Target, the divalent-cation tolerance protein CutA from a Saprospiraceae bacterium: MKNKIVLFYVPFPSEKSASKISNYLLINELAVCIQAFKVISNYIWNEKITKGNECIAIIKTNKQNEKSAFQYIASNHPYEVPCIIKLKGRVNKKYASWMNELIT

Starting binder, a 118-residue nanobody (VHH): QVQLQESGGGLVQAGGSLRLSCAASGYTVTTYPNGWYRQAPGKEREFVAAISRKGYLFYADSVKGRFTISRDNAKNTVYLQMNSLKPEDTAVYYCAAGFVSVDDASYWGQGTQVTVSS

Predicted complex (target, then binder):
Amino acid sequence: MKNKIVLFYVPFPSEKSASKISNYLLINELAVCIQAFKVISNYIWNEKITKGNECIAIIKTNKQNEKSAFQYIASNHPYEVPCIIKLKGRVNKKYASWMNELIT
Amino acid sequence: QVQLQESGGGLVQAGGSLRLSCAASGYTVTTYPNGWYRQAPGKEREFVAAISRKGYLFYADSVKGRFTISRDNAKNTVYLQMNSLKPEDTAVYYCAAGFVSVDDASYWGQGTQVTVSS
């Protein structure tokens, strides 16, 4: 687990829905940090290019909590079929130590 | 068996203070996130404040700067210090443990009435 981080990239229909899940991940110590930003999404729906507004959350956690964090996000997401992209990476040592102290 | 018992509610004038206590038994207060919810007549129960297992503090926007959550691990007790009380703070206040959703928890106390008069 040394110097490793797990990110979830998760679109939400609104900033409010992203905040709701983010607060509970933090309170339950399943994530250390969530960053969110508004986006314009373009996608194919009913055979047409459709434009919509969404909020992306980048959820930072560790290997120990990744399964529990995923299960909570998937079970409580407002979309019937949410997109939950898991990314694995390395992070600087001091950040990894700080993260693992807070959520392990 | 987990039990949560609130105390310290009562009638207070606007601008005043109260301290709520939640005595926990059947678990150690560092085992779960602990917190407070409130429910005013005719309204849904709402989140007020929480303290995580490791001691991180969370507050609803409506109470930030006025309310302080804390715990005493030796007494196995969670507190809510309520300052600068407003009539809008009138509600039954519930101690809670083990947060599972926006307005739900694994364990609940029976509640204590707080009434703020103008």

Residues are numbered sequentially along each chain, not by an antibody scheme. The site on the target comprised helical residues Lys20, Asn23, Tyr24, Ile27, Asn28, Tyr72, Asn76, Glu101, Leu102 and Ile103, plus loop residues Glu29 and Thr104. All structures and binding outcomes here are computed predictions, with no affinity measurements behind them.

In the starting model, binder Pro33 (CDR1), Ala50 and Phe58 (CDR2) and Phe99 (CDR3) surrounded target Ile27. Binder Ser52, Arg53 and Lys54 made polar contacts with target Glu29, Tyr56 lay against target Leu102, and Val102 rested on target Lys20 and Tyr24. Each variant was made from the best design so far, called the parent.

## Variant 1: V102M

Status of V102M: predicted affinity improved over the parent. At this CDR3 position, methionine kept valine's contacts with target Lys20 and Tyr24 and extended to Asn23 and Ile27. Binder Tyr56 also settled against target Glu29. A longer, flexible, nonpolar side chain probably covered more of the helix face than valine could. V102M was carried forward.

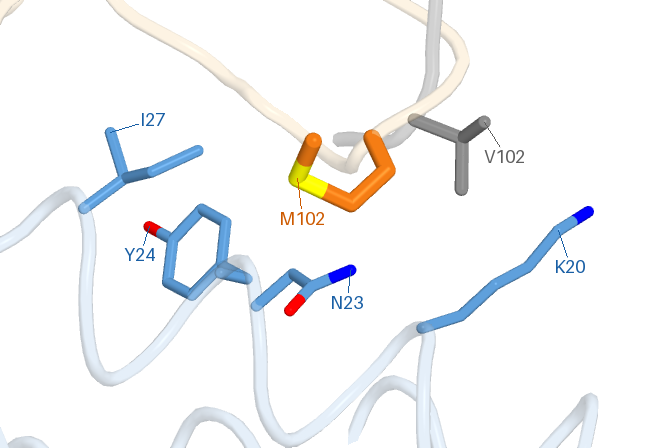
V102M beside target Lys20, Asn23, Tyr24 and Ile27, with the old side chain gray, the new one orange and target residues blue. Here and below, any dashes link polar atoms that lie close in one sampled model; some don't hold up in repeat predictions, and the text doesn't count them.

## Variant 2: R53K + L57T + G98D

What R53K + L57T + G98D did to predicted binding, relative to the parent, was improve it. In CDR2, Arg53's salt bridge to target Glu29 gave way to a glancing lysine contact. Positions 57 (CDR2) and 98 (CDR3) had no persistent target contact before or after. Binder Tyr56 gained a hydrogen bond to the backbone of target Leu102, Phe58 traded target Leu26 for Asn23, and Pro33 loosened from target Ile27. No single mutation could be credited, but the salt bridge appeared dispensable. All three were kept.

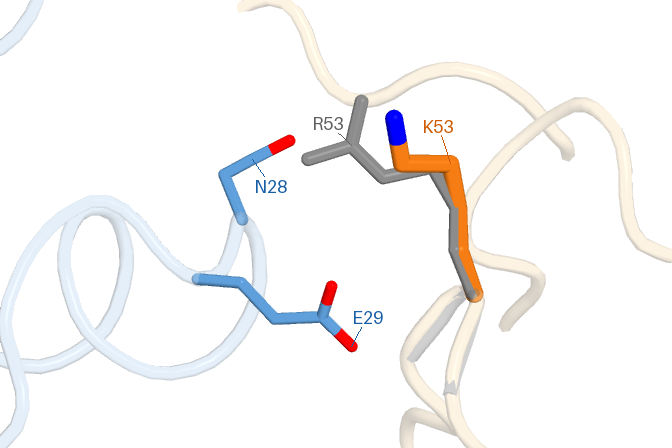
R53K near target Asn28 and Glu29.

## Variant 3: A50K + Y56D + V100M

With A50K + Y56D + V100M, predicted affinity fell sharply. The variant could not be placed reliably on the target. In the parent, Ala50 sat against target Ile27, Tyr56 engaged target Glu29 and Leu102, and Val100 (CDR3) grazed target Tyr24, Tyr72 and Asn76. Lysine may have crowded Ile27, and aspartate may have been repelled by Glu29, but the effects were not separable. The parent was retained.

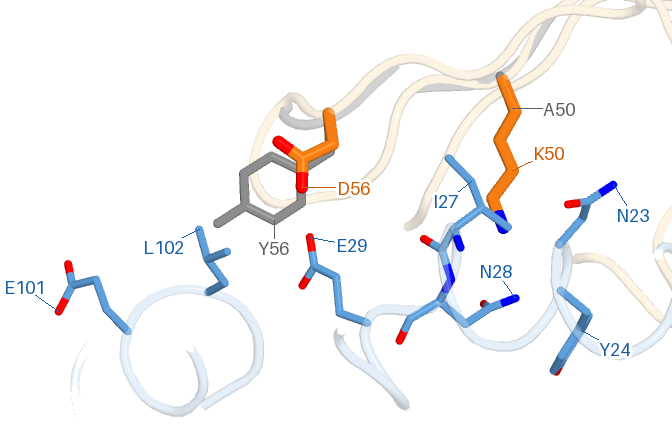
Y56D and A50K overlaid on the parent's pose, near target Ile27, Glu29 and Leu102.

## Variant 4: M102R

In comparison to the parent, the binder carrying M102R showed a large loss of predicted affinity. No dependable binding geometry emerged. Methionine had lain across target Lys20, Asn23 and Tyr24. Arginine is also long, but it would bring a positive charge next to Lys20, which suggested that length was useful here only with suitable chemistry. The mutation was dropped.

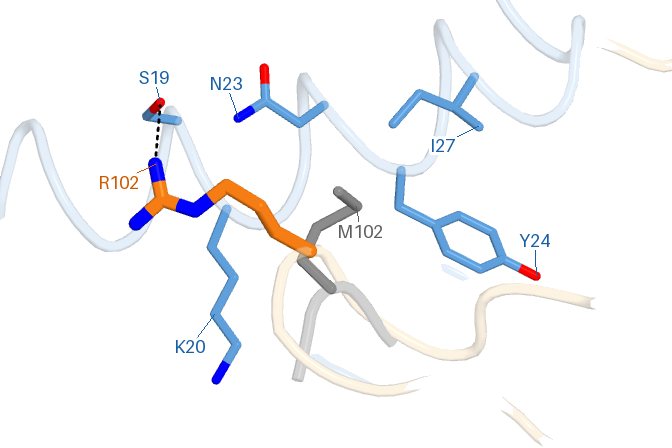
M102R beside target Lys20, Asn23, Tyr24 and Ile27.

## Variant 5: P33S + A50S + S52R

With P33S + A50S + S52R in place, the binder was predicted to underperform the parent by a wide margin. Its position on the target became uncertain. Pro33 had brushed target Ile27 and Asn28, Ala50 had contacted Ile27, and Ser52 had touched Ile27 while hydrogen-bonding to Glu29. Added polarity beside Ile27 or the bulk of arginine could have been responsible. None was kept.

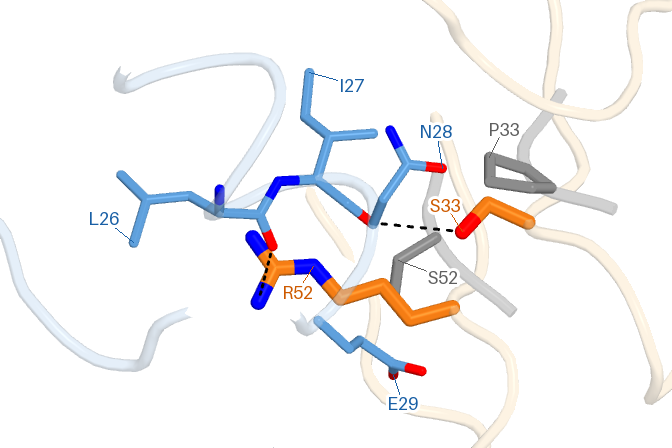
S52R and P33S near target Leu26, Ile27, Asn28 and Glu29.

## Variant 6: Y56R

Status of Y56R: predicted affinity diminished versus the parent. This CDR2 tyrosine had packed against target Glu29 and Leu102 and hydrogen-bonded to the Leu102 backbone. Arginine only skimmed target Leu26, Glu29, Val32 and Leu102, and binder Phe58 shifted from target Asn23 back to Leu26. A charge complementary to Glu29 apparently could not replace the flat ring and its hydrogen bond. Tyr56 stayed.

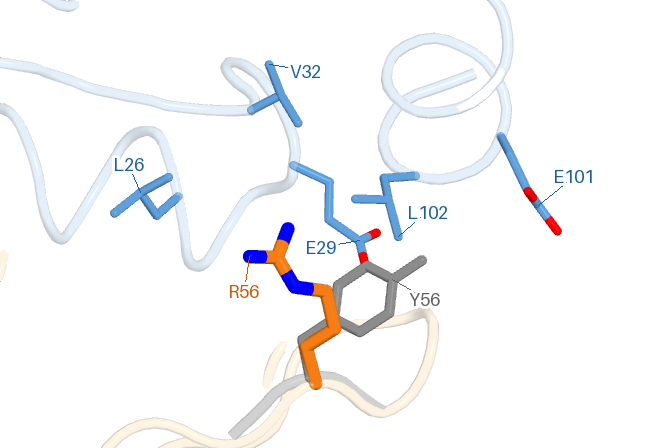
Y56R among target Leu26, Glu29, Val32, Glu101 and Leu102.

## Variant 7: P33L + A50I + G55K

What P33L + A50I + G55K did to predicted binding was reduce it severely. No trustworthy complex was obtained. All three mutations enlarged small residues: Pro33 near target Ile27 and Asn28, Ala50 against Ile27, and Gly55 (CDR2) at the fringe of target Glu29. Crowding was a plausible cause, though this variant could not show where. The parent was unchanged.

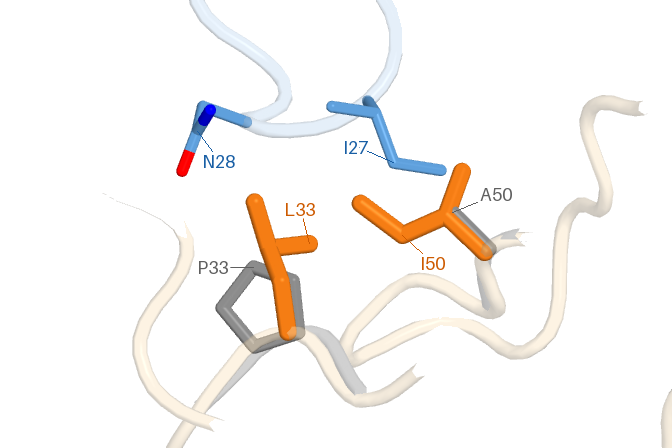
P33L and A50I overlaid on the parent's pose, beside target Ile27 and Asn28.

## Variant 8: P33F

With P33F, the modelled affinity of the binder for the target fell steeply. The variant had no well-defined bound position. Proline had made only light contact with target Ile27 and Asn28, but that did not imply room for an aromatic ring. Phenylalanine may have obstructed the target helix, or losing proline may have altered the backbone at the end of CDR1. Pro33 was retained.

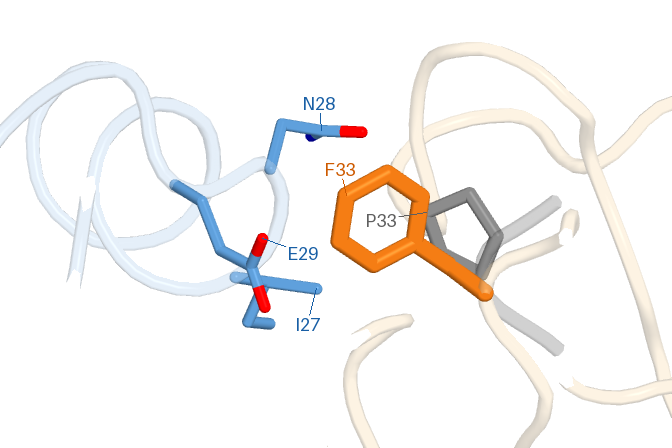
P33F near target Ile27, Asn28 and Glu29.

## Variant 9: Y56W + F58N + M102F

Compared with the parent, the binder carrying Y56W + F58N + M102F showed a major loss of predicted affinity. Its placement was too uncertain to assign contacts. Tryptophan removed the hydroxyl of Tyr56 beside target Leu102, asparagine replaced a nonpolar contact with target Asn23, and phenylalanine put a rigid ring where methionine had spanned target Lys20, Asn23 and Tyr24. Any of these could have contributed, and all were discarded.

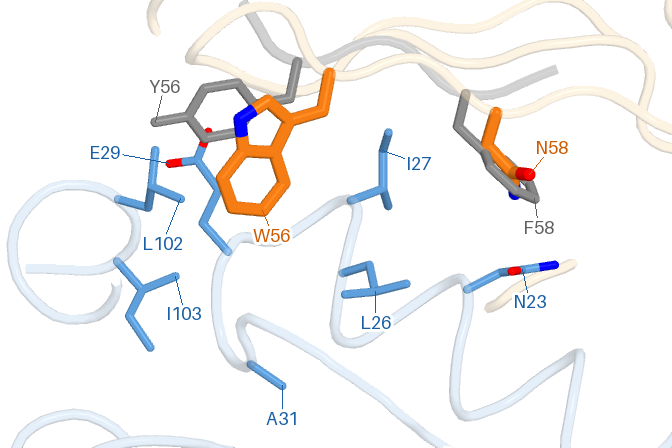
Y56W and F58N near target Asn23, Leu26, Ile27, Glu29 and Leu102.

## Variant 10: P33L

With P33L alone in place, the binder was predicted to fall far short of the parent. Proline's light contact with target Ile27 and Asn28 was replaced by no reliable arrangement at all. This mutation was therefore sufficient to account for variant 7, leaving A50I and G55K unjudged. Together with P33F, it suggested a need for proline's compactness or backbone constraint. Pro33 stayed.

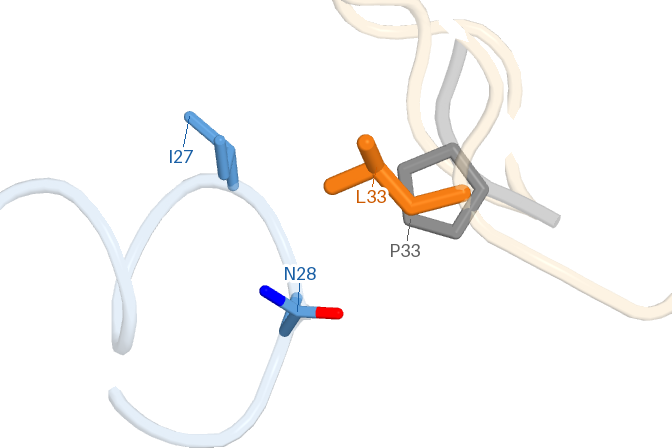
P33L beside target Ile27 and Asn28.

## Variant 11: S52G

Status of S52G: predicted affinity greatly diminished versus the parent. Serine had fitted against target Ile27 and Glu29 and hydrogen-bonded to Glu29, whereas glycine hardly reached either. Binder Tyr56 also lost its packing against Glu29 and its hydrogen bond to the target Leu102 backbone. The small hydroxyl side chain thus seemed to help position neighboring CDR2 residues, and glycine may also have made the loop more flexible. Ser52 was kept.

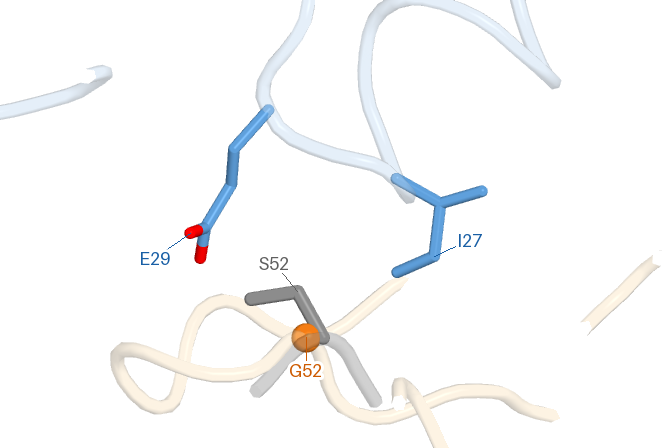
S52G beside target Ile27 and Glu29.

## Variant 12: I51V

What I51V did to predicted binding, relative to the parent, was essentially nothing. Isoleucine and valine at this CDR2 position both made only marginal contact with target Ile27. Trimming a carbon from a branched side chain so little involved in the interface was apparently tolerated. The parent kept Ile51.

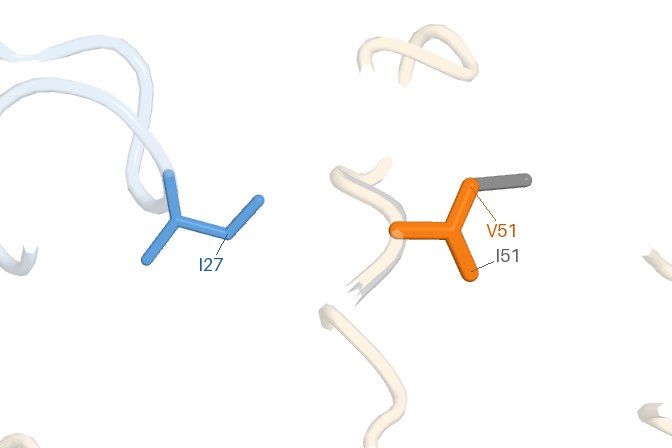
I51V near target Ile27.

## Variant 13: K53L

With K53L, predicted affinity fell. Lysine had only grazed target Glu29, while leucine hydrogen-bonded to it through the binder backbone, and framework Phe47 gained contact with target Ile27. However, Tyr56 lost its hydrogen bond to the target Leu102 backbone. That loss, or the removal of a positive charge near Glu29, may have outweighed the new contacts. Lys53 was retained.

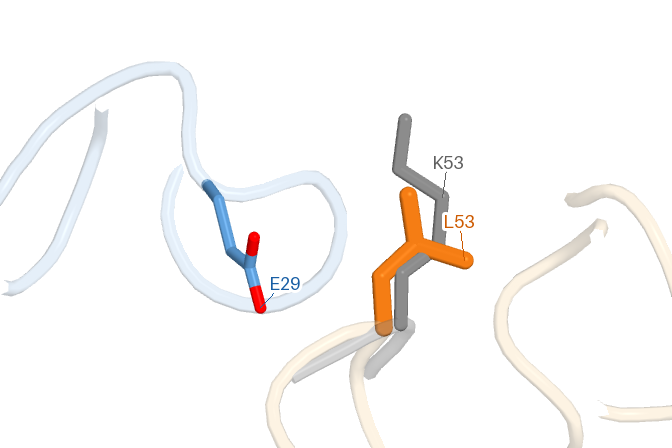
K53L beside target Glu29.

## Variant 14: K53R + M102V + D104T

Against the parent, the binder carrying K53R + M102V + D104T showed a large loss of predicted affinity. Arg53 regained its salt bridge to target Glu29 and hydrogen-bonded to the Asn28 backbone. Val102 kept target Lys20 and Asn23 but lost Tyr24, and CDR3 position 104 had no lasting contact with either side chain.

Binder Pro33 gained contact with target Ile27 and Lys54 with target Leu102, while Phe58 moved from target Asn23 to Leu26. Tyr56 lost its Glu29 packing and its Leu102 hydrogen bond. The return to valine probably contributed, given variant 1, and the salt bridge did not rescue the combination. None was carried forward.

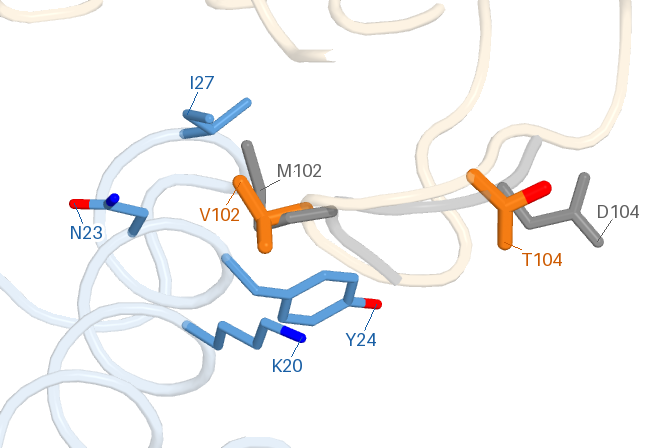
M102V and D104T with target Lys20, Asn23, Tyr24 and Ile27.

## Variant 15: F58L

With F58L in place, the binder was predicted to outbind the parent by a wide margin. Both side chains at this CDR2 position packed against target Asn23, so the contacts did not explain the gain. The smaller leucine may simply have fitted the helix surface with less strain. F58L was carried forward.

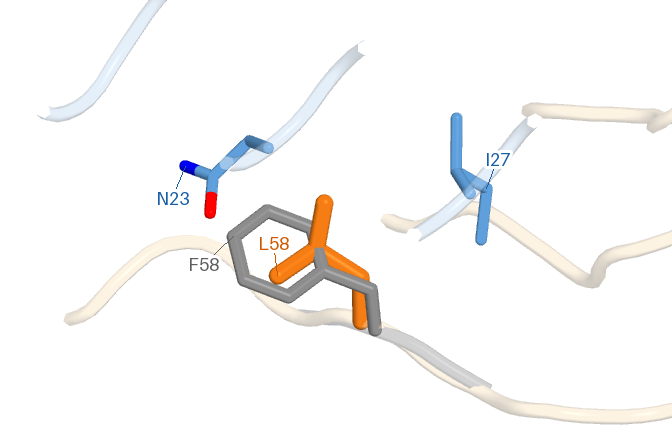
F58L beside target Asn23 and Ile27.

## Variant 16: A50W

Status of A50W: predicted affinity greatly diminished versus the parent, which now included F58L. No credible bound orientation remained. Alanine's methyl group had sat directly against target Ile27, and an indole ring probably had no room there. This isolated mutation supported a need for a small residue, which the combinations containing A50K and A50I had only suggested. Ala50 stayed.

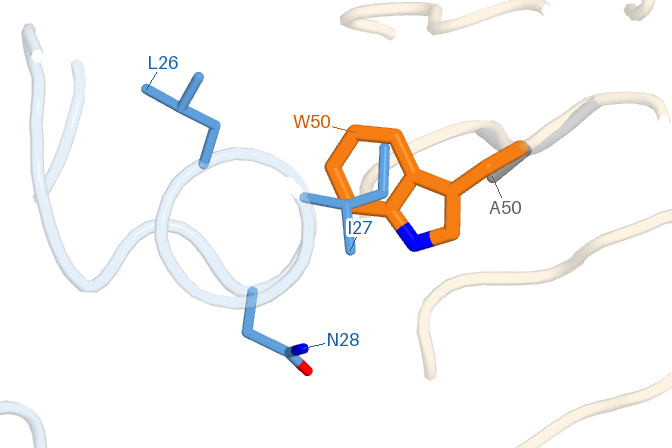
A50W overlaid on the parent's pose, beside target Leu26, Ile27 and Asn28.

## The resulting design

The best design was variant 15, carrying R53K + L57T + F58L + G98D + V102M: QVQLQESGGGLVQAGGSLRLSCAASGYTVTTYPNGWYRQAPGKEREFVAAISKKGYTLYADSVKGRFTISRDNAKNTVYLQMNSLKPEDTAVYYCAADFVSMDDASYWGQGTQVTVSS

Its interface was modelled with confidence, and its predicted binding was far better than that of the starting nanobody.

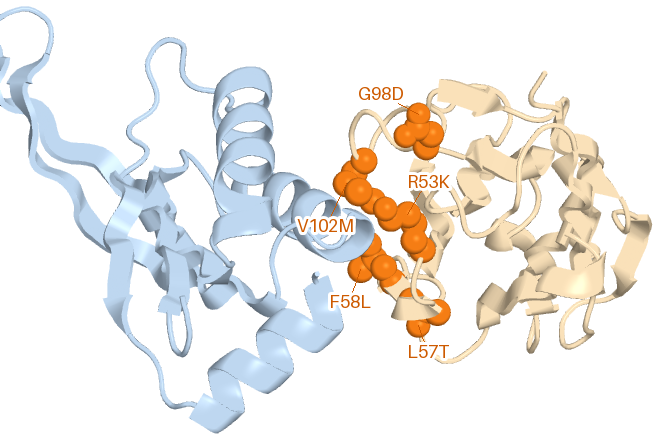
The final complex, with the target pale blue, the binder pale orange and the side chains that differ from the start as orange spheres.

## What the target wants

Around target Ile27, the predictions favored compact binder residues, Pro33 and Ala50, with Phe99 covering target Tyr24 and Ile27. Along the same helix they favored nonpolar, non-aromatic side chains at positions 58 and 102: leucine against target Asn23, and methionine across target Lys20, Asn23 and Tyr24. Binder Asp103 formed a salt bridge with Lys20 in the final model, though it was never varied.

At target Glu29, the favored arrangement combined the Ser52 hydroxyl with backbone hydrogen bonds from binder Lys53 and Lys54, the latter also bonding to the target Glu101 backbone. Lysine was preferred to leucine at position 53, and an arginine salt bridge was not required. Position 56 favored tyrosine, packed against Glu29 and Leu102 and hydrogen-bonded to the Leu102 backbone.

The predictions argued against bulky residues at binder positions 33 and 50, glycine at 52, arginine at 56 or 102, and changes that pulled Tyr56 out of its hydrogen bond.